The starting design is a 74-residue minibinder that lays two helices against a mostly helical patch on an HPr kinase/phosphorylase C-terminal domain-containing protein from unclassified Elusimicrobiota.

Target sequence: MKKSPAAFPGIFTLHIAGYKLGFESRSKNILSVLKGRYGRFIAKGGADCRFDVSETKGRQTPFKPAVSIDGTCLEIKRGDFKASIDVRTKAGTLKAAANEQCLDAFLRSFLSFLLIRSGGFMLHSAGLVKNGKAYIFPGKSGAGKSTLSKLAASAGAEVISDEINLLKFEKGSFRAYGSPFWGEMRADGRPGSWPLGGIYLLGKAKVNKVSAVAGGEALKLQLRCLVNFDKTPGAAERVLKNASSLLAKAKFERFDFSKANADFLNLI

Starting binder sequence: MSEESKKFKKYLFRVLLRLVEKYFKKGEDSEEVQKIFDKGFVYYLRIVYTFRENHDLEKAKKILDEFEKFVDSI

Predicted complex (target, then binder):
Amino acid sequence: MKKSPAAFPGIFTLHIAGYKLGFESRSKNILSVLKGRYGRFIAKGGADCRFDVSETKGRQTPFKPAVSIDGTCLEIKRGDFKASIDVRTKAGTLKAAANEQCLDAFLRSFLSFLLIRSGGFMLHSAGLVKNGKAYIFPGKSGAGKSTLSKLAASAGAEVISDEINLLKFEKGSFRAYGSPFWGEMRADGRPGSWPLGGIYLLGKAKVNKVSAVAGGEALKLQLRCLVNFDKTPGAAERVLKNASSLLAKAKFERFDFSKANADFLNLI
Amino acid sequence: MSEESKKFKKYLFRVLLRLVEKYFKKGEDSEEVQKIFDKGFVYYLRIVYTFRENHDLEKAKKILDEFEKFVDSI
């Protein structure tokens, strides 16, 4: 069977979580920021959607992007960027400030929208690879995500991200994808994906322990750790459907770990 | 599972959905909104425990009525 050619051949493309995002710009500044920040995720072979990018000035406030949908047109905006894309034609525009923080906010917003529509999530979490499987540790700020990630990395474990992990539902199961979104470690995960091995509700303790967790508590944590800006009709139902699917198909446990060393890796 | 239990679970899902819709709409980063959401989830956990662990559908239905009143008051 022939594969269909890319909708937008020959443009600068980022390939994140299976999405090929194309960018055309007269601004050397914006392309330089994208190439510098997301270089590990640059791909050849064209893109599945395209943004005509122009440079603008603006402020990050309000910090949370607003999402709206009118027919087939998706709009995502805040004070320093405005993105608009027709989901049928896959063509749109992006007006953005030429800095990492602005472009990162756009990408997080757009990818979260896409992941949720694909049955997945973008989660505030730590993510590790062990024995070819991904283990995700959702937790609020201050729960120990970066501490756990740094200890794991120093013990030789592969860290996907210490801040933002990307889950996608594919062919009946969940996978975690390499993430360019990081916190204190300032390190990209490698491109690619791994089957999901488990979800661990993160806690700090003196003694490493894995314990049972109620399904309702696991559901609440997913909702609290979700990176989502889509408040349009139907969005909450999609999120709950995806969260229920993840709860049914993945192993959820409470994971209390000591920050003294990396011995918690033996519990995985 | 009885038809009554299936209808109960469906109704519980619809009430939970309304809570989540209000949580997203009001702004999930607000500490005030988070406290309201946490209160709603206490109802949800009580309902699920009563239904699954105590096998008491009639009590679970009563708590669900309270949950719905709470959600609608937000």

The binder's first helix covers target Ala236, Val239 and Leu240, while its second runs along target Gly216, Leu219, Lys220, Leu223 and Arg224. The loop between them forms salt bridges with target Lys231 and Lys64. All structures and effects here are a model's predictions, plausible but untested by experiment. Each round alters the parent sequence, meaning the best binder so far.

Round 1. Binder Phe24 rests on target Ala236 and Val239, and binder Phe37 on target Leu223 and Arg224. How does changing phenylalanine 24 to tyrosine and phenylalanine 37 to tryptophan affect binding?

Prediction: Negative. Tyr24 hydrogen-bonds to target Leu223 and Lys231, but Trp37 trades target Arg224 for Lys220, and binder Glu28 loses its salt bridge. The larger rings may fit less well.

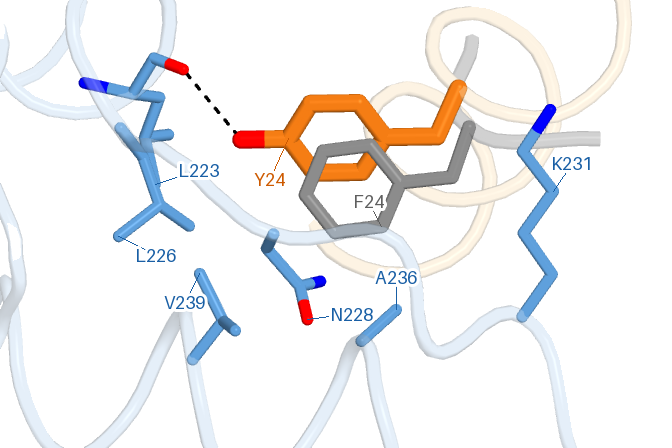
Phenylalanine 24 to tyrosine near target Leu223 and Lys231, with the old side chain gray, the new one orange and the target blue. Here and below, any dashes link polar atoms that lie close in one sampled model; the discussion ignores those that don't recur across predictions.

Round 2. Binder Gln34 hydrogen-bonds to target Arg224, and binder Phe41 covers target Leu219, Lys220 and Leu223. Would a variant with glutamine 34 to lysine and phenylalanine 41 to methionine bind the target better or worse than the parent sequence?

Prediction: Neither; about the same, so the parent sequence stays. Lys34 puts a like charge beside target Arg224, and Met41 touches only target Lys220, yet the pair seems tolerated.

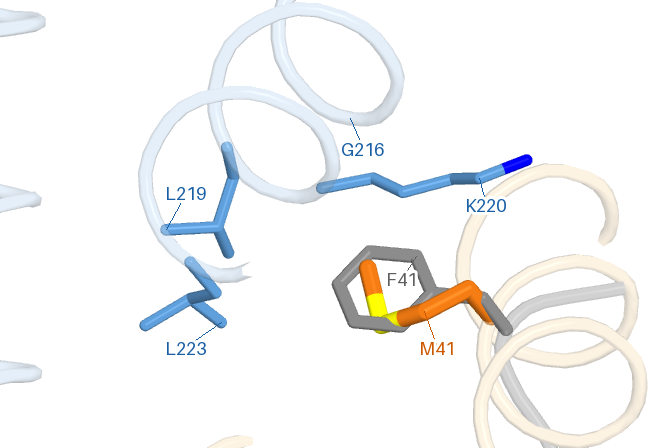
Phenylalanine 41 to methionine, beside target Leu219, Lys220 and Leu223.

Round 3. Binder Tyr23 grazes target Leu223 and Arg224, while binder Phe41, Tyr44 and Leu45 cover the stretch around target Gly216 and Leu219. Does changing tyrosine 23 to phenylalanine, phenylalanine 41 to lysine, tyrosine 44 to arginine and leucine 45 to phenylalanine make a better or worse binder?

Prediction: A far worse binder, which the model cannot place reliably. Added positive charges probably suit neither the nonpolar patch nor nearby target Lys220.

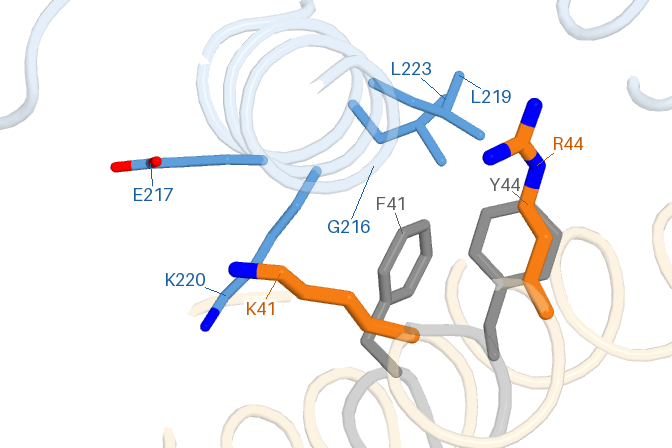
Phenylalanine 41 to lysine and tyrosine 44 to arginine, with target Leu219 and Lys220.

Round 4. Binder Glu21 touches target Ala236, while binder Gln34, Phe37 and Asp38 all meet target Arg224. Does changing glutamate 21 to tyrosine, glutamine 34 to aspartate, phenylalanine 37 to tryptophan and aspartate 38 to glutamate tighten or loosen the modelled complex?

Prediction: It loosens it greatly. Tyr21 reaches target Thr232 and Pro233, and Asp34 pairs with target Arg224. However, Trp37 leaves that arginine, and Glu38 loses the salt bridges to target Lys220 and Arg224. Keeping the charge may not suffice when the geometry shifts.

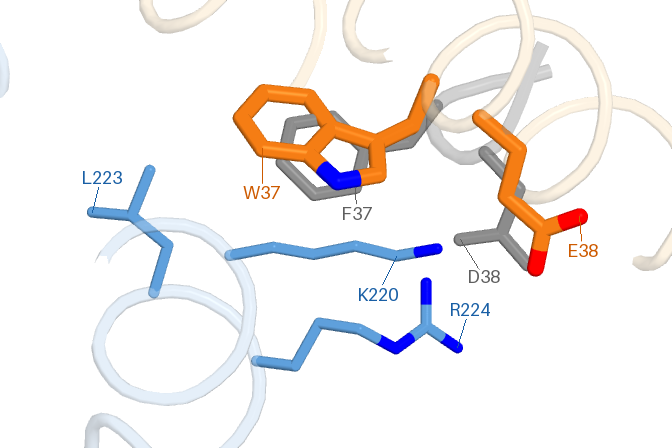
Phenylalanine 37 to tryptophan and aspartate 38 to glutamate, with target Lys220, Leu223 and Arg224.

Round 5. Binder Lys25 brushes target Lys231, which pairs with binder Glu28; binder Phe24 and Phe41 cover target Val239 and Leu219, respectively. What is the effect on binding of phenylalanine 24 to glycine, lysine 25 to methionine, glutamate 28 to aspartate and phenylalanine 41 to leucine?

Prediction: Strongly negative. Met25 takes over target Ala236 and Val239, but Gly24 makes little contact, Asp28 loses the salt bridge, and Leu41 keeps only target Lys220. Shorter side chains probably leave too much uncovered.

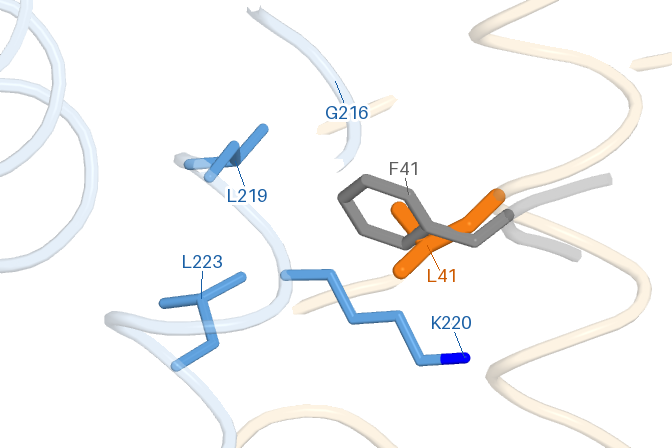
Phenylalanine 41 to leucine, facing target Leu219, Lys220 and Leu223.

Round 6. Binder Lys25 only skims target Lys231, and binder Gln34 hydrogen-bonds to target Arg224. Would a variant with lysine 25 to glutamine and glutamine 34 to isoleucine bind better or worse than the parent sequence?

Prediction: Better, and both changes carry forward. Ile34 hardly meets target Arg224, but Gln25 hydrogen-bonds to the backbone of target Lys231. Binder Phe24 gains target Leu226 and Lys231, which may offset the loss of binder Glu28's salt bridge.

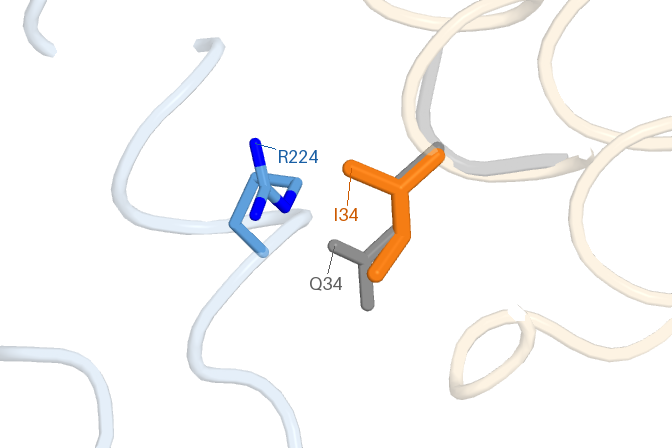
Glutamine 34 to isoleucine, beside target Arg224.

Round 7. Binder Glu21 touches target Ala236, while binder Phe37, Phe41 and Leu45 line the target helix from Arg224 to Gly216. Do glutamate 21 to glutamine, phenylalanine 37 to alanine, phenylalanine 41 to methionine and leucine 45 to methionine give a better or worse binder?

Prediction: A worse binder. Gln21 and both methionines still reach the target, but Ala37 does not, and binder Gln25 loses its hydrogen bond. The missing ring at 37 is a likely contributor.

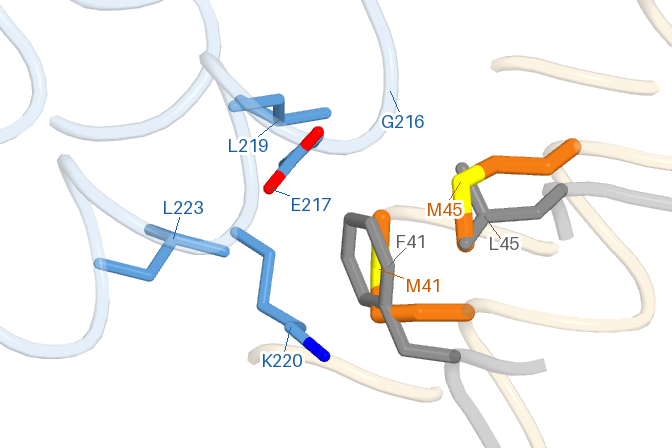
Phenylalanine 41 and leucine 45 to methionine, along target Gly216, Leu219 and Lys220.

Round 8. Binder Leu16 leans on target Leu240, and binder Phe41 on target Gly216, Leu219 and Lys220. Do leucine 16 to threonine and phenylalanine 41 to methionine tighten or loosen the complex?

Prediction: They tighten it, and both join the parent sequence. Thr16 keeps target Leu240, and Met41 keeps target Leu219 and Lys220. Binder Glu28 regains its salt bridge, although binder Leu17, Val20 and Gln25 lose contacts. These trades do not clearly explain the gain.

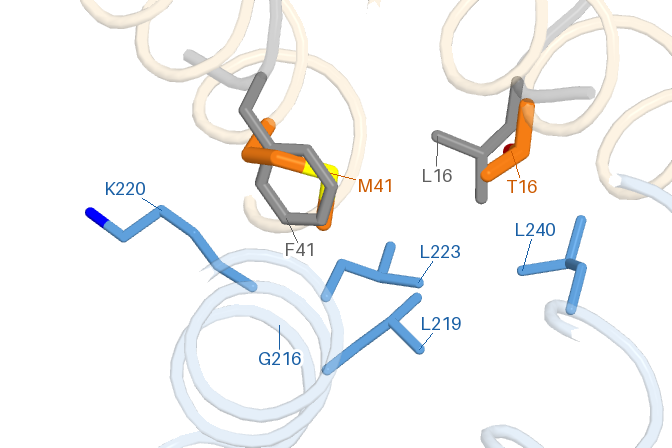
Phenylalanine 41 to methionine and leucine 16 to threonine, with target Leu219, Lys220 and Leu240.

Round 9. Binder Ile34 grazes target Arg224, and binder Met41 lies across target Leu219 and Lys220. How do isoleucine 34 to phenylalanine and methionine 41 to serine affect binding?

Prediction: Very negatively. Phe34 reaches target Lys220 and Arg224, perhaps displacing binder Phe37 and Asp38, which both lose that arginine. The small, polar Ser41 also gives up target Leu219.

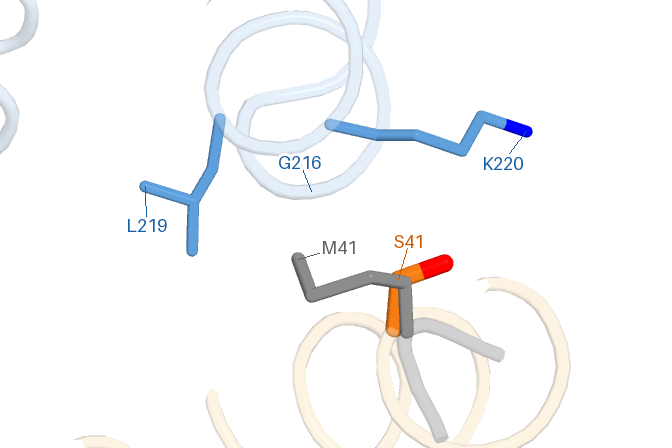
Methionine 41 to serine, near target Leu219 and Lys220.

Round 10. Binder Leu17 sits against target Ala236 and Glu237, and binder Phe37 against target Leu223 and Arg224. Would a variant carrying leucine 17 to lysine and phenylalanine 37 to tyrosine bind the target better or worse than the parent sequence?

Prediction: Far worse. Both new residues keep the same neighbours, so the contacts offer no explanation. Burying a charge or a hydroxyl may be costly.

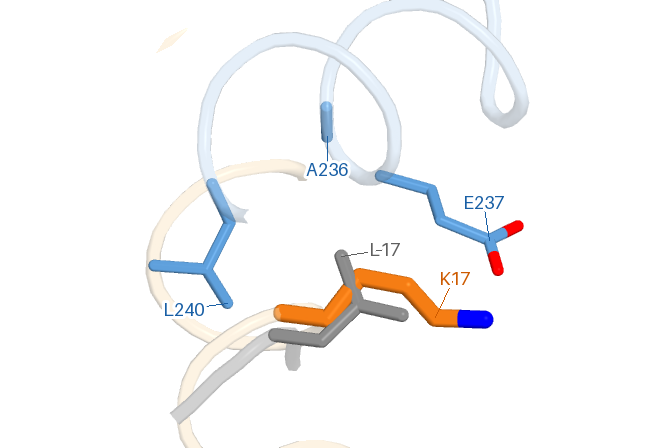
Leucine 17 to lysine, opposite target Ala236, Glu237 and Leu240.

Round 11. Binder Phe13 covers target Glu237, Leu240 and Lys241, and binder Glu21 meets target Ala236. Do phenylalanine 13 to tryptophan and glutamate 21 to proline yield a better or worse binder?

Prediction: A much worse binder, with no dependable placement on the target. Proline may disrupt the first helix, though the bulkier tryptophan could also contribute.

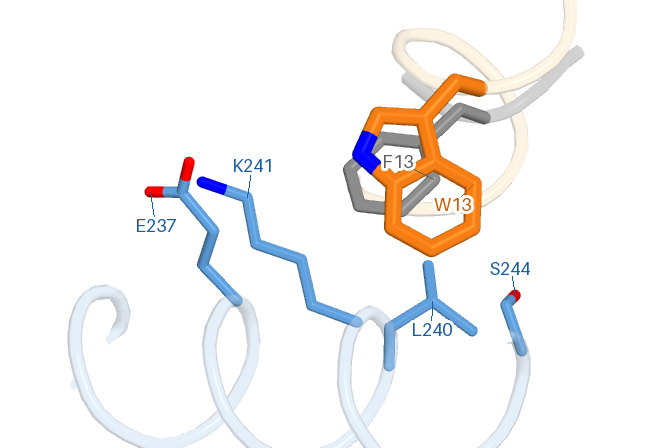
Phenylalanine 13 to tryptophan, with target Glu237, Leu240 and Lys241.

Round 12. Binder Phe13 and Thr16 both touch target Leu240. Do phenylalanine 13 to tyrosine and threonine 16 to tyrosine tighten or loosen the complex?

Prediction: They loosen it sharply. Tyr13 retains only glancing contact, while Tyr16 reaches target Leu219 and Leu240. It may crowd the second helix, since binder Met41 loses target Leu219 and binder Tyr44 loses target Gly216.

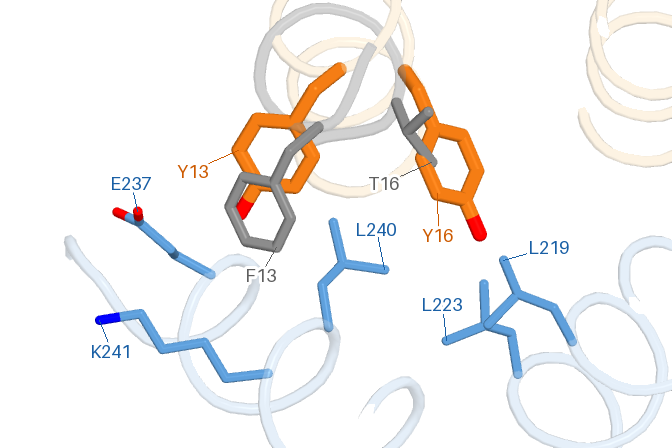
Phenylalanine 13 and threonine 16 to tyrosine, around target Leu219, Glu237 and Leu240.

Round 13. Binder Phe37 spans target Leu223 and Arg224, and binder Leu45 rests on target Gly216. What is the effect of phenylalanine 37 to isoleucine and leucine 45 to isoleucine?

Prediction: Negative. Ile45 keeps target Gly216, but Ile37 merely brushes target Arg224. A short, branched chain probably cannot replace the ring's broad face.

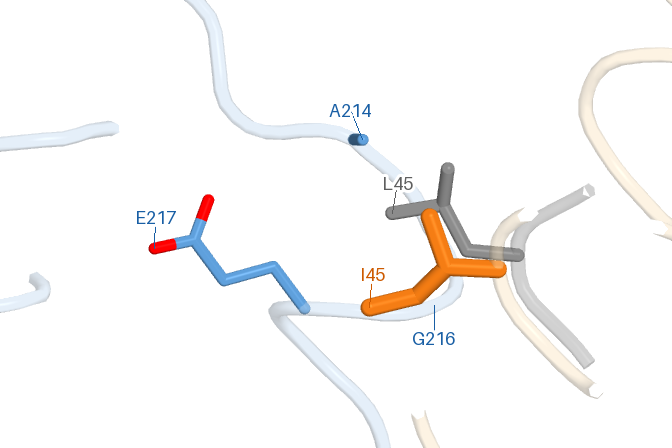
Leucine 45 to isoleucine, beside target Gly216 and Glu217.

Round 14. Binder Val20 touches target Ala236, and binder Met41 touches target Leu219 and Lys220. Would a variant with valine 20 to isoleucine and methionine 41 to phenylalanine bind better or worse?

Prediction: Worse than the parent sequence. Both new residues gain target Leu223, and Ile20 adds target Leu240, so lost contacts do not explain it. They may compete for space.

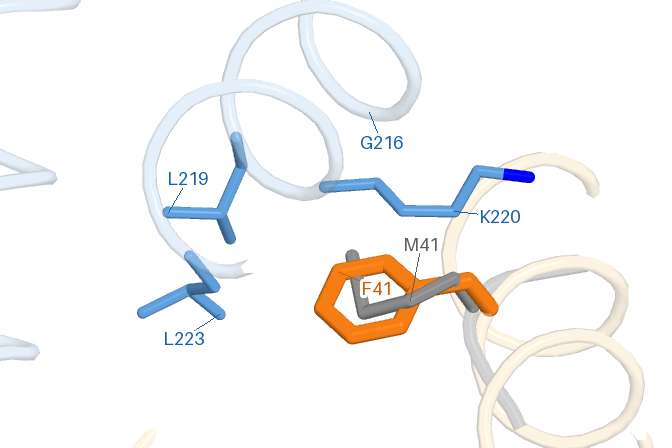
Methionine 41 to phenylalanine, with target Leu219, Lys220 and Leu223.

Round 15. Binder Val20 and Glu21 meet target Ala236, binder Leu45 meets target Gly216, and Ser30 in the binder's loop has no lasting contact. Do valine 20 to isoleucine, glutamate 21 to isoleucine, serine 30 to arginine and leucine 45 to methionine make a better or worse binder?

Prediction: A better binder, and all four changes are kept. Ile20 spans target Leu223, Ala236 and Leu240, Ile21 shifts to target Pro233, and Met45 adds target Glu217, while Arg30 finds no steady partner. Broader nonpolar contact may help, but no single change can be credited.

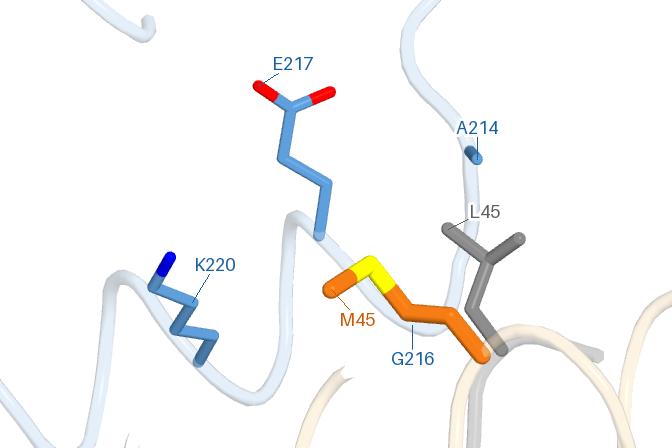
Leucine 45 to methionine, near target Gly216 and Glu217.

The best design combines rounds 6, 8 and 15 and is predicted to bind far better than the start.

Final binder sequence: MSEESKKFKKYLFRVTLRLIIKYFQKGEDREEVIKIFDKGMVYYMRIVYTFRENHDLEKAKKILDEFEKFVDSI

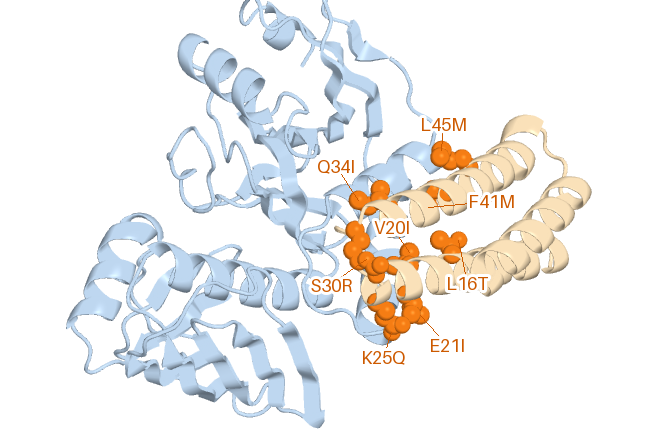
The final complex, with the target pale blue, the binder pale orange and side chains that differ from the start as orange spheres.

The predictions favor a largely nonpolar binder face edged with acids. Phenylalanines at binder positions 13, 24 and 37 cover target Leu240, Val239 and Leu223, respectively; every variant replacing one fares worse, though always alongside other changes. The first helix also does well with a small Thr16 and aliphatic Leu17, Ile20 and Ile21, and the second with flexible Met41 and Met45 beside aromatic Tyr44. Binder Glu28, Asp29 and Asp38 supply negative charge for target Lys231, Lys64, Lys220 and Arg224.

The same predictions argue against positive charge at binder positions 17, 41 and 44, serine at 41, bulky rings at 16 and 34, and proline within the first helix. They favor side chains that fit together, since extra contacts alone do not reliably improve modelled binding.